# Antibody Fv mutants against a RelE/ParE family toxin

The target is a type II toxin-antitoxin system RelE/ParE family toxin from Oxalobacteraceae.

Target sequence: MARQIIWSDSATEDIEAIADRIAQDSQSNASRVVKKILAVADDLDRFPHLGAVVPEANDANLRQRIVFHYRLIYRIELDTINILAVIHARRRLRNR

Starting Fv, numbered sequentially along each chain: VH: EVQLVESGGGLVQPGGSLKLSCAASGFTFSNSSMNWVRQAPGKGLEWVARIRSKLDNYDTYYADSVKDRFTISRDDSKNTAYLQMNNLKTEDTAVYYCARNNQRILRSIDYWGQGTLVTVSS VL: QTVVTQEPSLTVSPGGTVTLTCGSSTGEIEVELNVNWVQQKPGQAPRGLIGSMSNRFSGTPARFSGSLLGGKAALTLSGVQPEDEAEYYCLLLGSSAYVFGGGTKLTVL

Co-folded model of the target and the binder:
């Protein structure tokens, strides 16, 4: 049964910051990176457990996918997939 | 079918107060951010306020023109958003629409209500 | 404060193609992440047409498409129909405030 995919506004702000940073060097690359992150997110409901468990968290439902140099972090709930953050791959997840 | 129905508009004197309601159906209300947008007679659209979903701790944002006079709120158990308007001014005269953010296409407002008219006049 | 600029009015023949633009006072629009397009027909409530990254909402005809054009957001209508006569608002979702443009009145003759 497919879950509804929900973006937190916090994760949306992460994408804005990523786009702004990349666009300083290349507008076309910023668009390409954003589109890829959104495409991976849009497909999460097909196989939600395919993403790795977030290693710094003790929660099997807190998952991540690597997209370019970014961690797309989401939580699997009963009826939803909640996208919580998009952070650089070298950064650790902190309380937000 | 997604529906948003505004109510609570009417005629009020300057300095008065009104509370608008936006009754939602056809979607999981608690998962959406909600907005109020107004349109003065013969004018364009003006964003007024936004309240984030439960996922984002119900954070609120306001246009500078209404800050400290208007308060957006929601009751997820009633599928209803509210706009408390205090110290109303004649320039607040407008049709007030509620609108939701799409839960899958981020940074997107897709559905609108039919609006409720607020007239602030002596 | 951010100002969003749109053509005040445009005219197109049925079956024709027209492009509406949306510019921001704060700089070039480099990614459509924060761009929405809203349609309002006379005497009616607004209707969302296109959301972030030029995604068409459910019920938006395929003749409507969003893009970037020279540092501005653009809405292109191809094969315009008489029922497309309306006012079209660009909406930019800023960091704290959302800002509408002044709207473009599209006349179909």
């Amino acid at each position: 049964m497919a879950r509804q995919i929900i973006w937190s506004d916090s994760a949306t702000e992460d994408i804005e910051a990523i786009a702004d940073r990349i666009a300083q060097d290349s507008q076309s690359n910023a668009s390409r990176v954003v589109k890829k992150i959104l495409a991976v997110a849009d497909d999460l409901d097909r196989f939600p457990h395919l993403g790795a468990v977030v290693p710094e968290a003790n929660d099997a439902n807190l998952r991540q996918r690597i997209v370019f140099h970014y961690r797309l972090i989401y939580r699997i709930e009963l009826d939803t997939i909640n996208i919580l953050a998009v952070i650089h791959a070298r950064r650790r997840l902190r309380n937000r | 079918e997604v529906q948003l129905v505004e109510s609570g508009g009417g005629l009020v004197q300057p300095g008065g107060s009104l509370k608008l309601s936006c009754a939602a159906s056809g979607f999981t209300f608690s998962n959406s951010s909600m907005n109020w947008v107004r349109q003065a007679p013969g004018k364009g659209l003006e964003w007024v306020a936004r309240i984030r979903s439960k996922l984002d701790n119900y954070d609120t944002y306001y246009a500078d023109s209404v800050k400290d006079r208007f308060t957006i709120s929601r009751d997820d158990s009633k599928n209803t958003a509210y706009l408390q308007m205090n110290n109303l001014k004649t320039e607040d005269t407008a049709v007030y629409y509620c609108a939701r953010n799409n839960q899958r296409i981020l940074r997107s407002i897709d559905y609108w209500g039919q609006g409720t008219l607020v007239t602030v006049s002596s | 404060q951010t100002v969003v600029t749109q053509e005040p009015s445009l005219t197109v023949s049925p079956g024709g193609t027209v492009t509406l633009t949306c510019g921001s006072s704060t700089g070039e629009i480099e990614v459509e992440l924060n761009v929405n397009w809203v349609q309002q027909k006379p005497g009616q409530a607004p209707r969302g047409l296109i959301g972030s990254m030029s995604n068409r909402f459910s019920g938006t005809p395929a003749r409507f498409s969003g893009s970037l054009l020279g540092g501005k957001a653009a809405l292109t209508l191809s094969g315009v129909q008489p029922e497309d006569e309306a006012e079209y608002y660009c909406l930019l979702l800023g960091s704290s405030a959302y800002v509408f443009g002044g709207g473009t009145k599209l006349t179909v003759l």

All structures and effects on binding described here are computed, and none has been measured in an experiment.

Mutant 1. VH Ser33Glu and VH Arg104Asn are made together. Ser33 has no stable target contact, while Arg104 in CDR-H3 forms salt bridges with target Asp42 and Asp45 and hydrogen-bonds to the Asp42 backbone. Predicted binding drops sharply relative to the starting Fv, which remains the current lead. The mutant cannot be placed reliably on the target, and the two effects cannot be separated here.

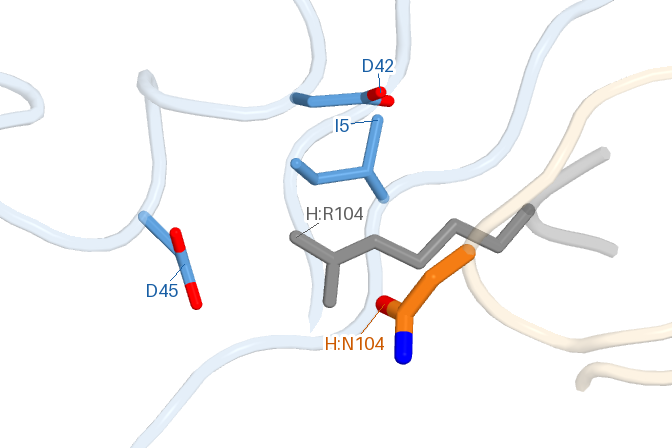
VH Arg104Asn, with the old side chain in gray, the new one in orange and target Ile5, Asp42 and Asp45 in blue. Only one of the repeated predictions is pictured each time, with dashes for its possible hydrogen bonds; the description keeps to bonds found in a majority of the models.

Mutant 2. VL Ser96Arg changes a CDR-L3 residue with no consistent target contact. Predicted affinity increases greatly, and this mutant becomes the current lead. The arginine also finds no steady partner, and VL Met53 loses contact with target Leu38, so the contacts do not explain the gain. Added positive charge may suit the acidic target surface.

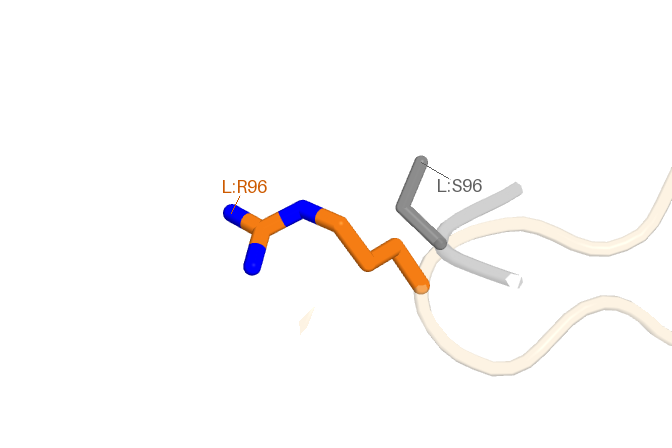
VL Ser96Arg, with no target residue close enough to draw.

Mutant 3. VL Asn34Ile replaces a CDR-L1 side chain that hydrogen-bonds to target Glu16. The mutant is expected to stick about as well as the current lead and is not kept. Isoleucine rests against Glu16, and this packing may offset the lost bond.

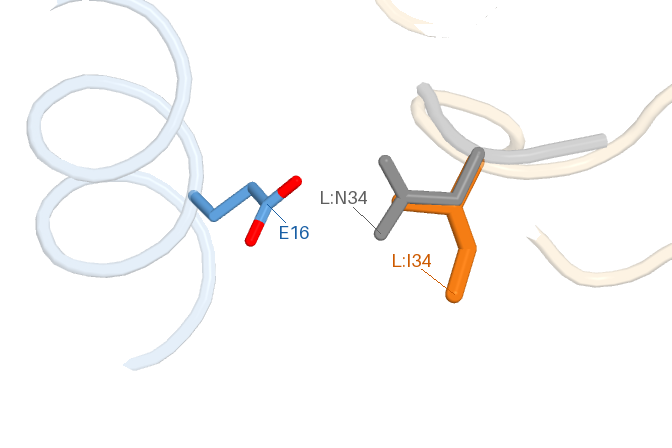
VL Asn34Ile beside target Glu16.

Mutant 4. VH Ser33Gly is paired with VH Gln103Gly. Ser33 has no regular partner, and Gln103 lies against target Ile6. Predicted binding rises, and both mutations enter the current lead. VH Gly33 remains without a steady contact, but VH Gly103 forms a backbone-to-backbone hydrogen bond with target Trp7. Removing the side chain may let CDR-H3 settle against this target strand, though neither mutation is tested alone.

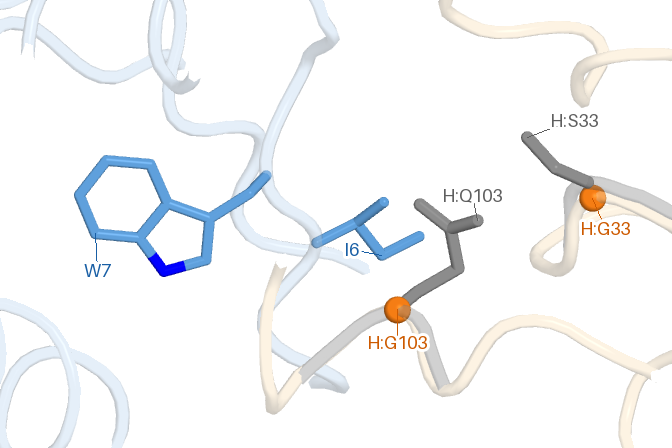
VH Gln103Gly and VH Ser33Gly with target Ile6 and Trp7.

Mutant 5. VH Asn31His accompanies VH Arg52Tyr. Asn31 in CDR-H1 hydrogen-bonds to target Gln4 and touches Ile6, while Arg52 in CDR-H2 forms a salt bridge with target Asp9. Computed affinity decreases steeply against the current lead. The histidine contacts target Thr80 instead, and the tyrosine touches Asp9 and hydrogen-bonds to target Glu13. VH Arg104 also loses its bonds to target Asp42. Disturbing several polar contacts at once may account for the loss.

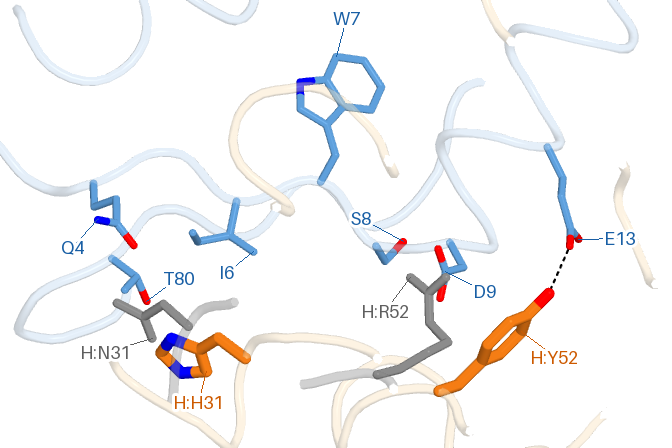
VH Asn31His and VH Arg52Tyr among target Gln4, Ile6, Asp9, Glu13 and Thr80.

Mutant 6. VH Arg104Asn, now alone, removes the arginine that touches target Ile5 and pairs with Asp42 and Asp45. The mutant is predicted to hold on about as well as the current lead, which stays. Asparagine only grazes target Ile5, Trp7 and Asp42, so the salt bridges appear dispensable. This points toward VH Ser33Glu as the problem in mutant 1, although the background differs.

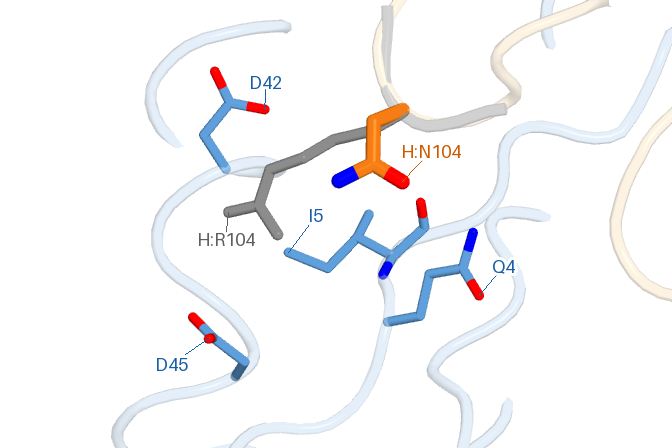
VH Arg104Asn with target Gln4, Ile5, Asp42 and Asp45.

Mutant 7. VH Leu106Tyr alters a CDR-H3 residue nestled among target Trp7, Thr12 and Leu38. Modelled binding drops far below that of the current lead. Tyrosine keeps those neighbours, reaches target Ile15 and hydrogen-bonds to Glu16, but the backbone bond between VH Gly103 and target Trp7 disappears. The ring may be too bulky for this space between strand and helices, despite its extra contacts.

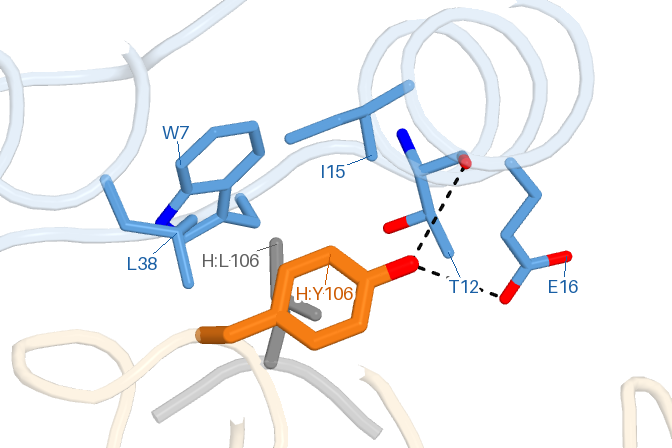
VH Leu106Tyr among target Trp7, Thr12, Ile15, Glu16 and Leu38.

Mutant 8. VH Leu106Glu and VH Arg107His replace that same leucine and the adjacent arginine, which touches target Thr12 and forms salt bridges with Asp9 and Glu16. Predicted affinity decreases greatly relative to the current lead. The Fv shifts, leaving the glutamate without a stable contact, while the histidine hydrogen-bonds to target Thr12 and the backbone of Trp7 and Ser8. Losing both hydrophobic packing and charge pairing is a plausible cause.

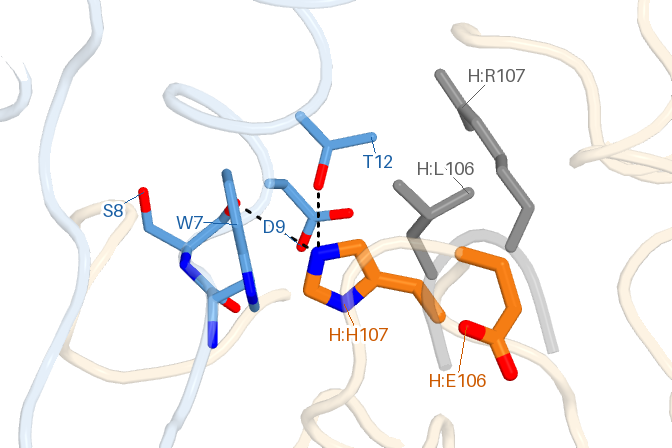
VH Leu106Glu and VH Arg107His with target Trp7, Ser8, Asp9 and Thr12, the old binder superimposed on the new pose.

Mutant 9. VH Gly103Glu is combined with VH Leu106Phe. The glycine bonds to the target Trp7 backbone, and the leucine contacts target Trp7, Thr12 and Leu38. The mutant is expected to stick much worse than the current lead. Those contacts all persist, and the glutamate adds one with target Ile6, so they offer no clear explanation.

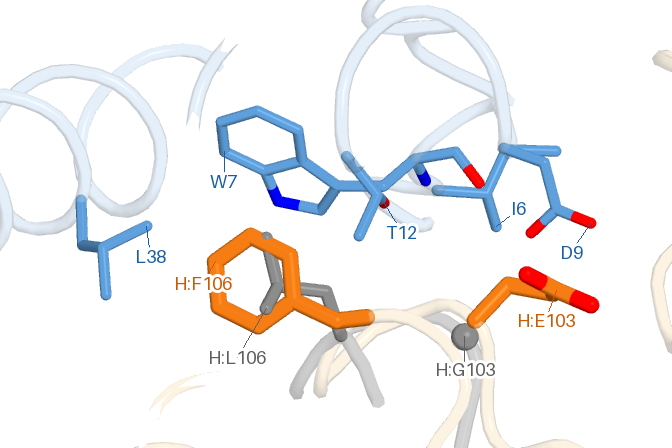
VH Gly103Glu and VH Leu106Phe with target Ile6, Trp7, Asp9, Thr12 and Leu38.

Mutant 10. VH Arg104Tyr and VL Asn34Arg change, respectively, the partner of target Ile5, Asp42 and Asp45 and a hydrogen-bonding partner of target Glu16. Predicted binding stays level, and the current lead is retained. The tyrosine lies against Ile5 and hydrogen-bonds to Asp42, while the new arginine pairs with target Glu16 and Asp20. The effects may cancel, or both positions may simply be tolerant.

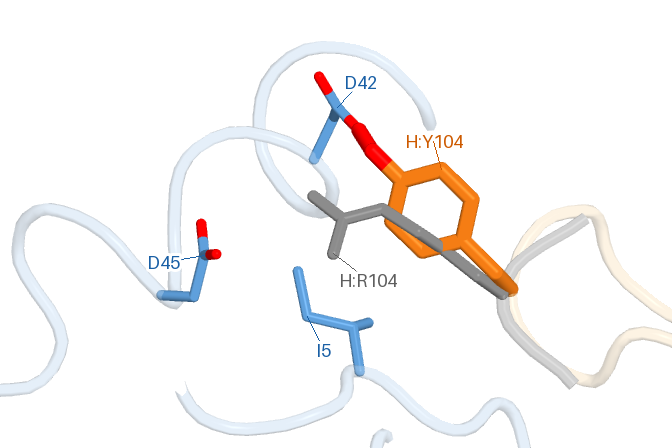
VH Arg104Tyr with target Ile5, Asp42 and Asp45.

Mutant 11. VH Arg104Ile puts a nonpolar side chain where arginine pairs with target Asp42 and Asp45. Computed affinity is maintained, and the current lead stands. Isoleucine touches target Gln4, which VH Asn31 releases. The lost salt bridges may be worth little because water competes for their charges.

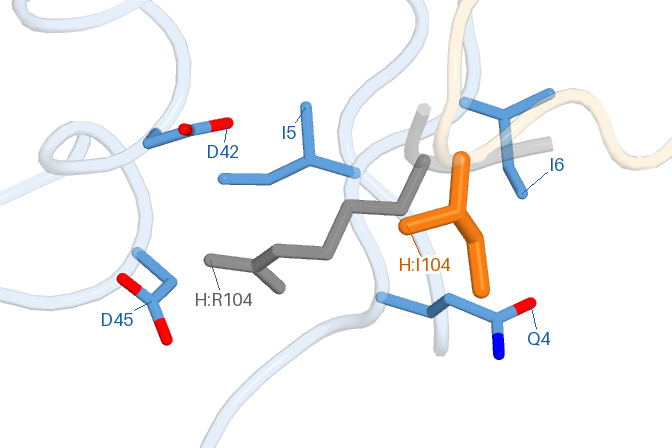
VH Arg104Ile with target Gln4, Ile5, Ile6, Asp42 and Asp45.

Mutant 12. VH Leu106Phe is made alone at the site lined by target Trp7, Thr12 and Leu38. The mutant is predicted to stick far worse than the current lead. Phenylalanine keeps these contacts and adds target Ile15, but VH Arg107 no longer touches Thr12. As with tyrosine, the ring probably fits poorly, and this mutation could suffice to explain mutant 9.

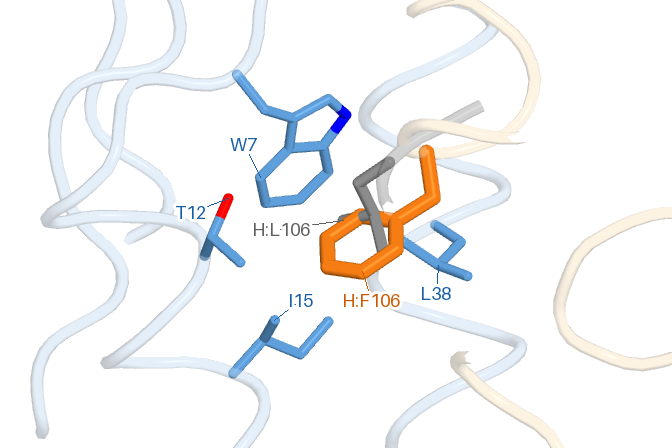
VH Leu106Phe among target Trp7, Thr12, Ile15 and Leu38.

Mutant 13. VH Leu55Asn replaces a CDR-H2 leucine that covers target Ile6, Ser8 and Asn82. Modelled binding stays level with the current lead, and the mutation is not kept. The new side chain hydrogen-bonds to Asn82, VH Arg52 and Asp56 gain bonds to target Ser10, and VH Asn31 leaves target Gln4 and Ile6. The new polar contacts may make up for those lost.

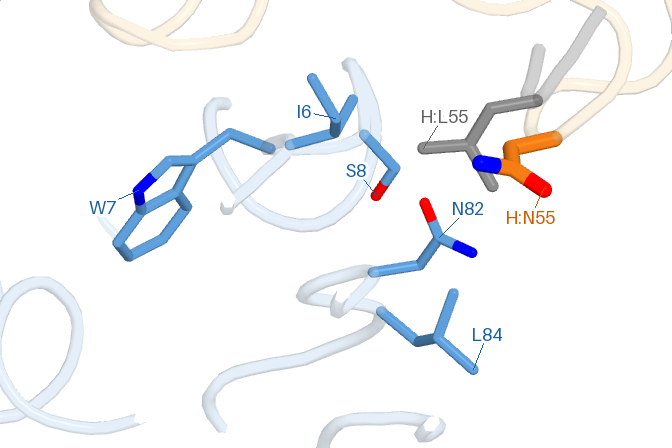
VH Leu55Asn with target Ile6, Trp7, Ser8, Asn82 and Leu84.

Mutant 14. VH Asp56Gly comes with VH Gly103Ile. The aspartate touches target Ser8 and hydrogen-bonds to the Asp9 backbone, while Gly103 bonds to the target Trp7 backbone. Predicted affinity decreases sharply against the current lead. No dependable binding arrangement emerges, so any explanation is tentative: isoleucine may crowd the target strand, or CDR-H2 may lose an anchor.

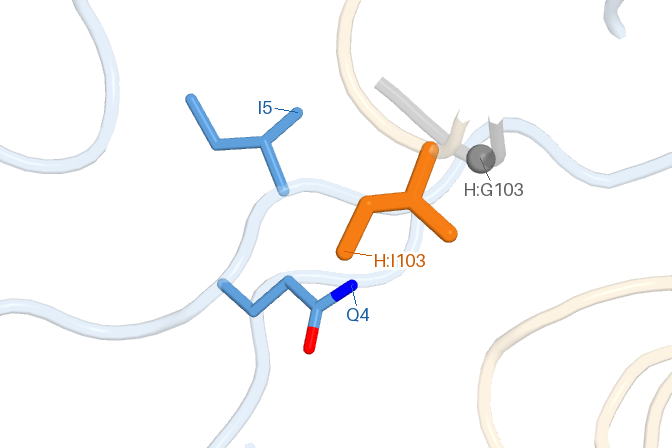
VH Gly103Ile near target Gln4 and Ile5, the mutant superimposed on the earlier design's pose.

Mutant 15. VH Arg52Ser is paired with VL Glu30Tyr. The arginine forms a salt bridge with target Asp9, while the CDR-L1 glutamate touches target Ala23 and bonds through its backbone to Gln27. The mutant is expected to stick better than the current lead and replaces it. Serine only brushes Asp9, but tyrosine lies along target Ala19, Ala23 and Gln27 and hydrogen-bonds to Asp20. VH Arg104 also gains a backbone-to-backbone bond with target Ile5. The small alanines plausibly leave room for a ring, though neither mutation can be credited alone.

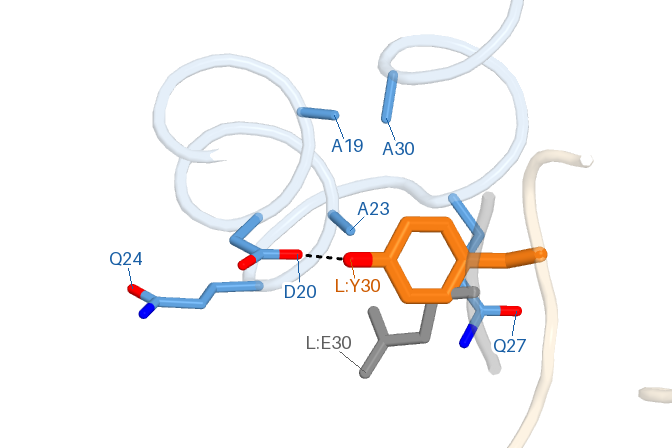
VL Glu30Tyr with target Ala19, Asp20, Ala23 and Gln27.

Mutant 16. VL Tyr30Phe removes the hydroxyl from the residue bonded to target Asp20, and VL Ser95Thr enlarges a residue touching target Glu13. Predicted binding stays level with the current lead, and neither mutation is kept. Phenylalanine retains target Ala23 and Gln27 but loses Ala19 and Asp20, while threonine still meets Glu13. The hydroxyl therefore seems optional.

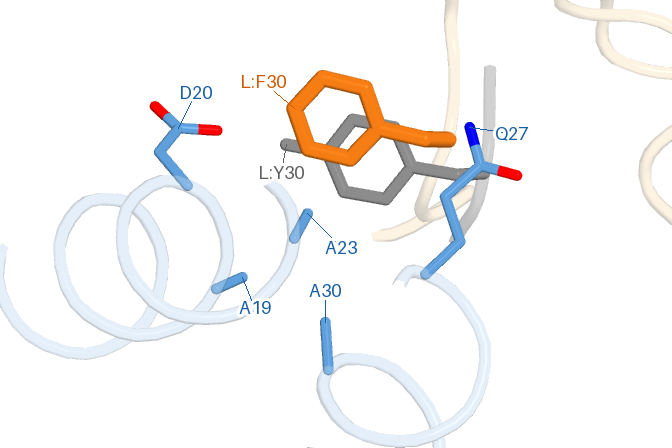
VL Tyr30Phe with target Ala19, Asp20, Ala23, Gln27 and Ala30.

The best design overall is mutant 15, predicted to bind far better than the starting Fv. It carries VH Ser33Gly, Arg52Ser and Gln103Gly, with VL Glu30Tyr and Ser96Arg. In its modelled complex, VL Arg96 does form a salt bridge, with target Glu13.

Final Fv: VH: EVQLVESGGGLVQPGGSLKLSCAASGFTFSNSGMNWVRQAPGKGLEWVARISSKLDNYDTYYADSVKDRFTISRDDSKNTAYLQMNNLKTEDTAVYYCARNNGRILRSIDYWGQGTLVTVSS VL: QTVVTQEPSLTVSPGGTVTLTCGSSTGEIYVELNVNWVQQKPGQAPRGLIGSMSNRFSGTPARFSGSLLGGKAALTLSGVQPEDEAEYYCLLLGSRAYVFGGGTKLTVL

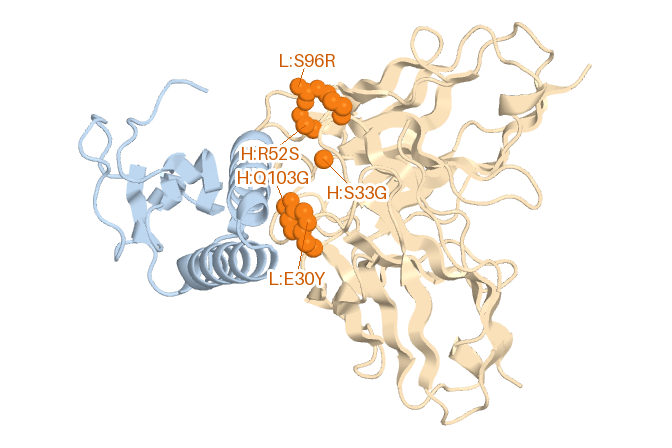
The final complex, with the target pale blue, the binder pale orange and side chains that differ from the start as orange spheres.

The predictions favor a CDR-H3 that fits closely against the target's first strand, with leucine at VH 106 against target Trp7, Thr12 and Leu38, and glycine at VH 103 accompanied by glycine at VH 33. They also favor positive charge facing target Asp9, Glu16 and Glu13, supplied by VH Arg50, VH Arg107 and VL Arg96. Along the helices, an aromatic ring at VL 30 does well in combination with VH Ser52, while VL Leu33 and Met53, never varied, provide further packing. VH 104, VH 55 and VL 34 tolerate the replacements tried. The clearest thing to avoid is an aromatic ring at VH 106. Glutamate at VH 33 or 106, and replacements of VH Asn31, Asp56, Gly103 or Arg107, also warrant caution, although their predicted losses come only from paired mutations.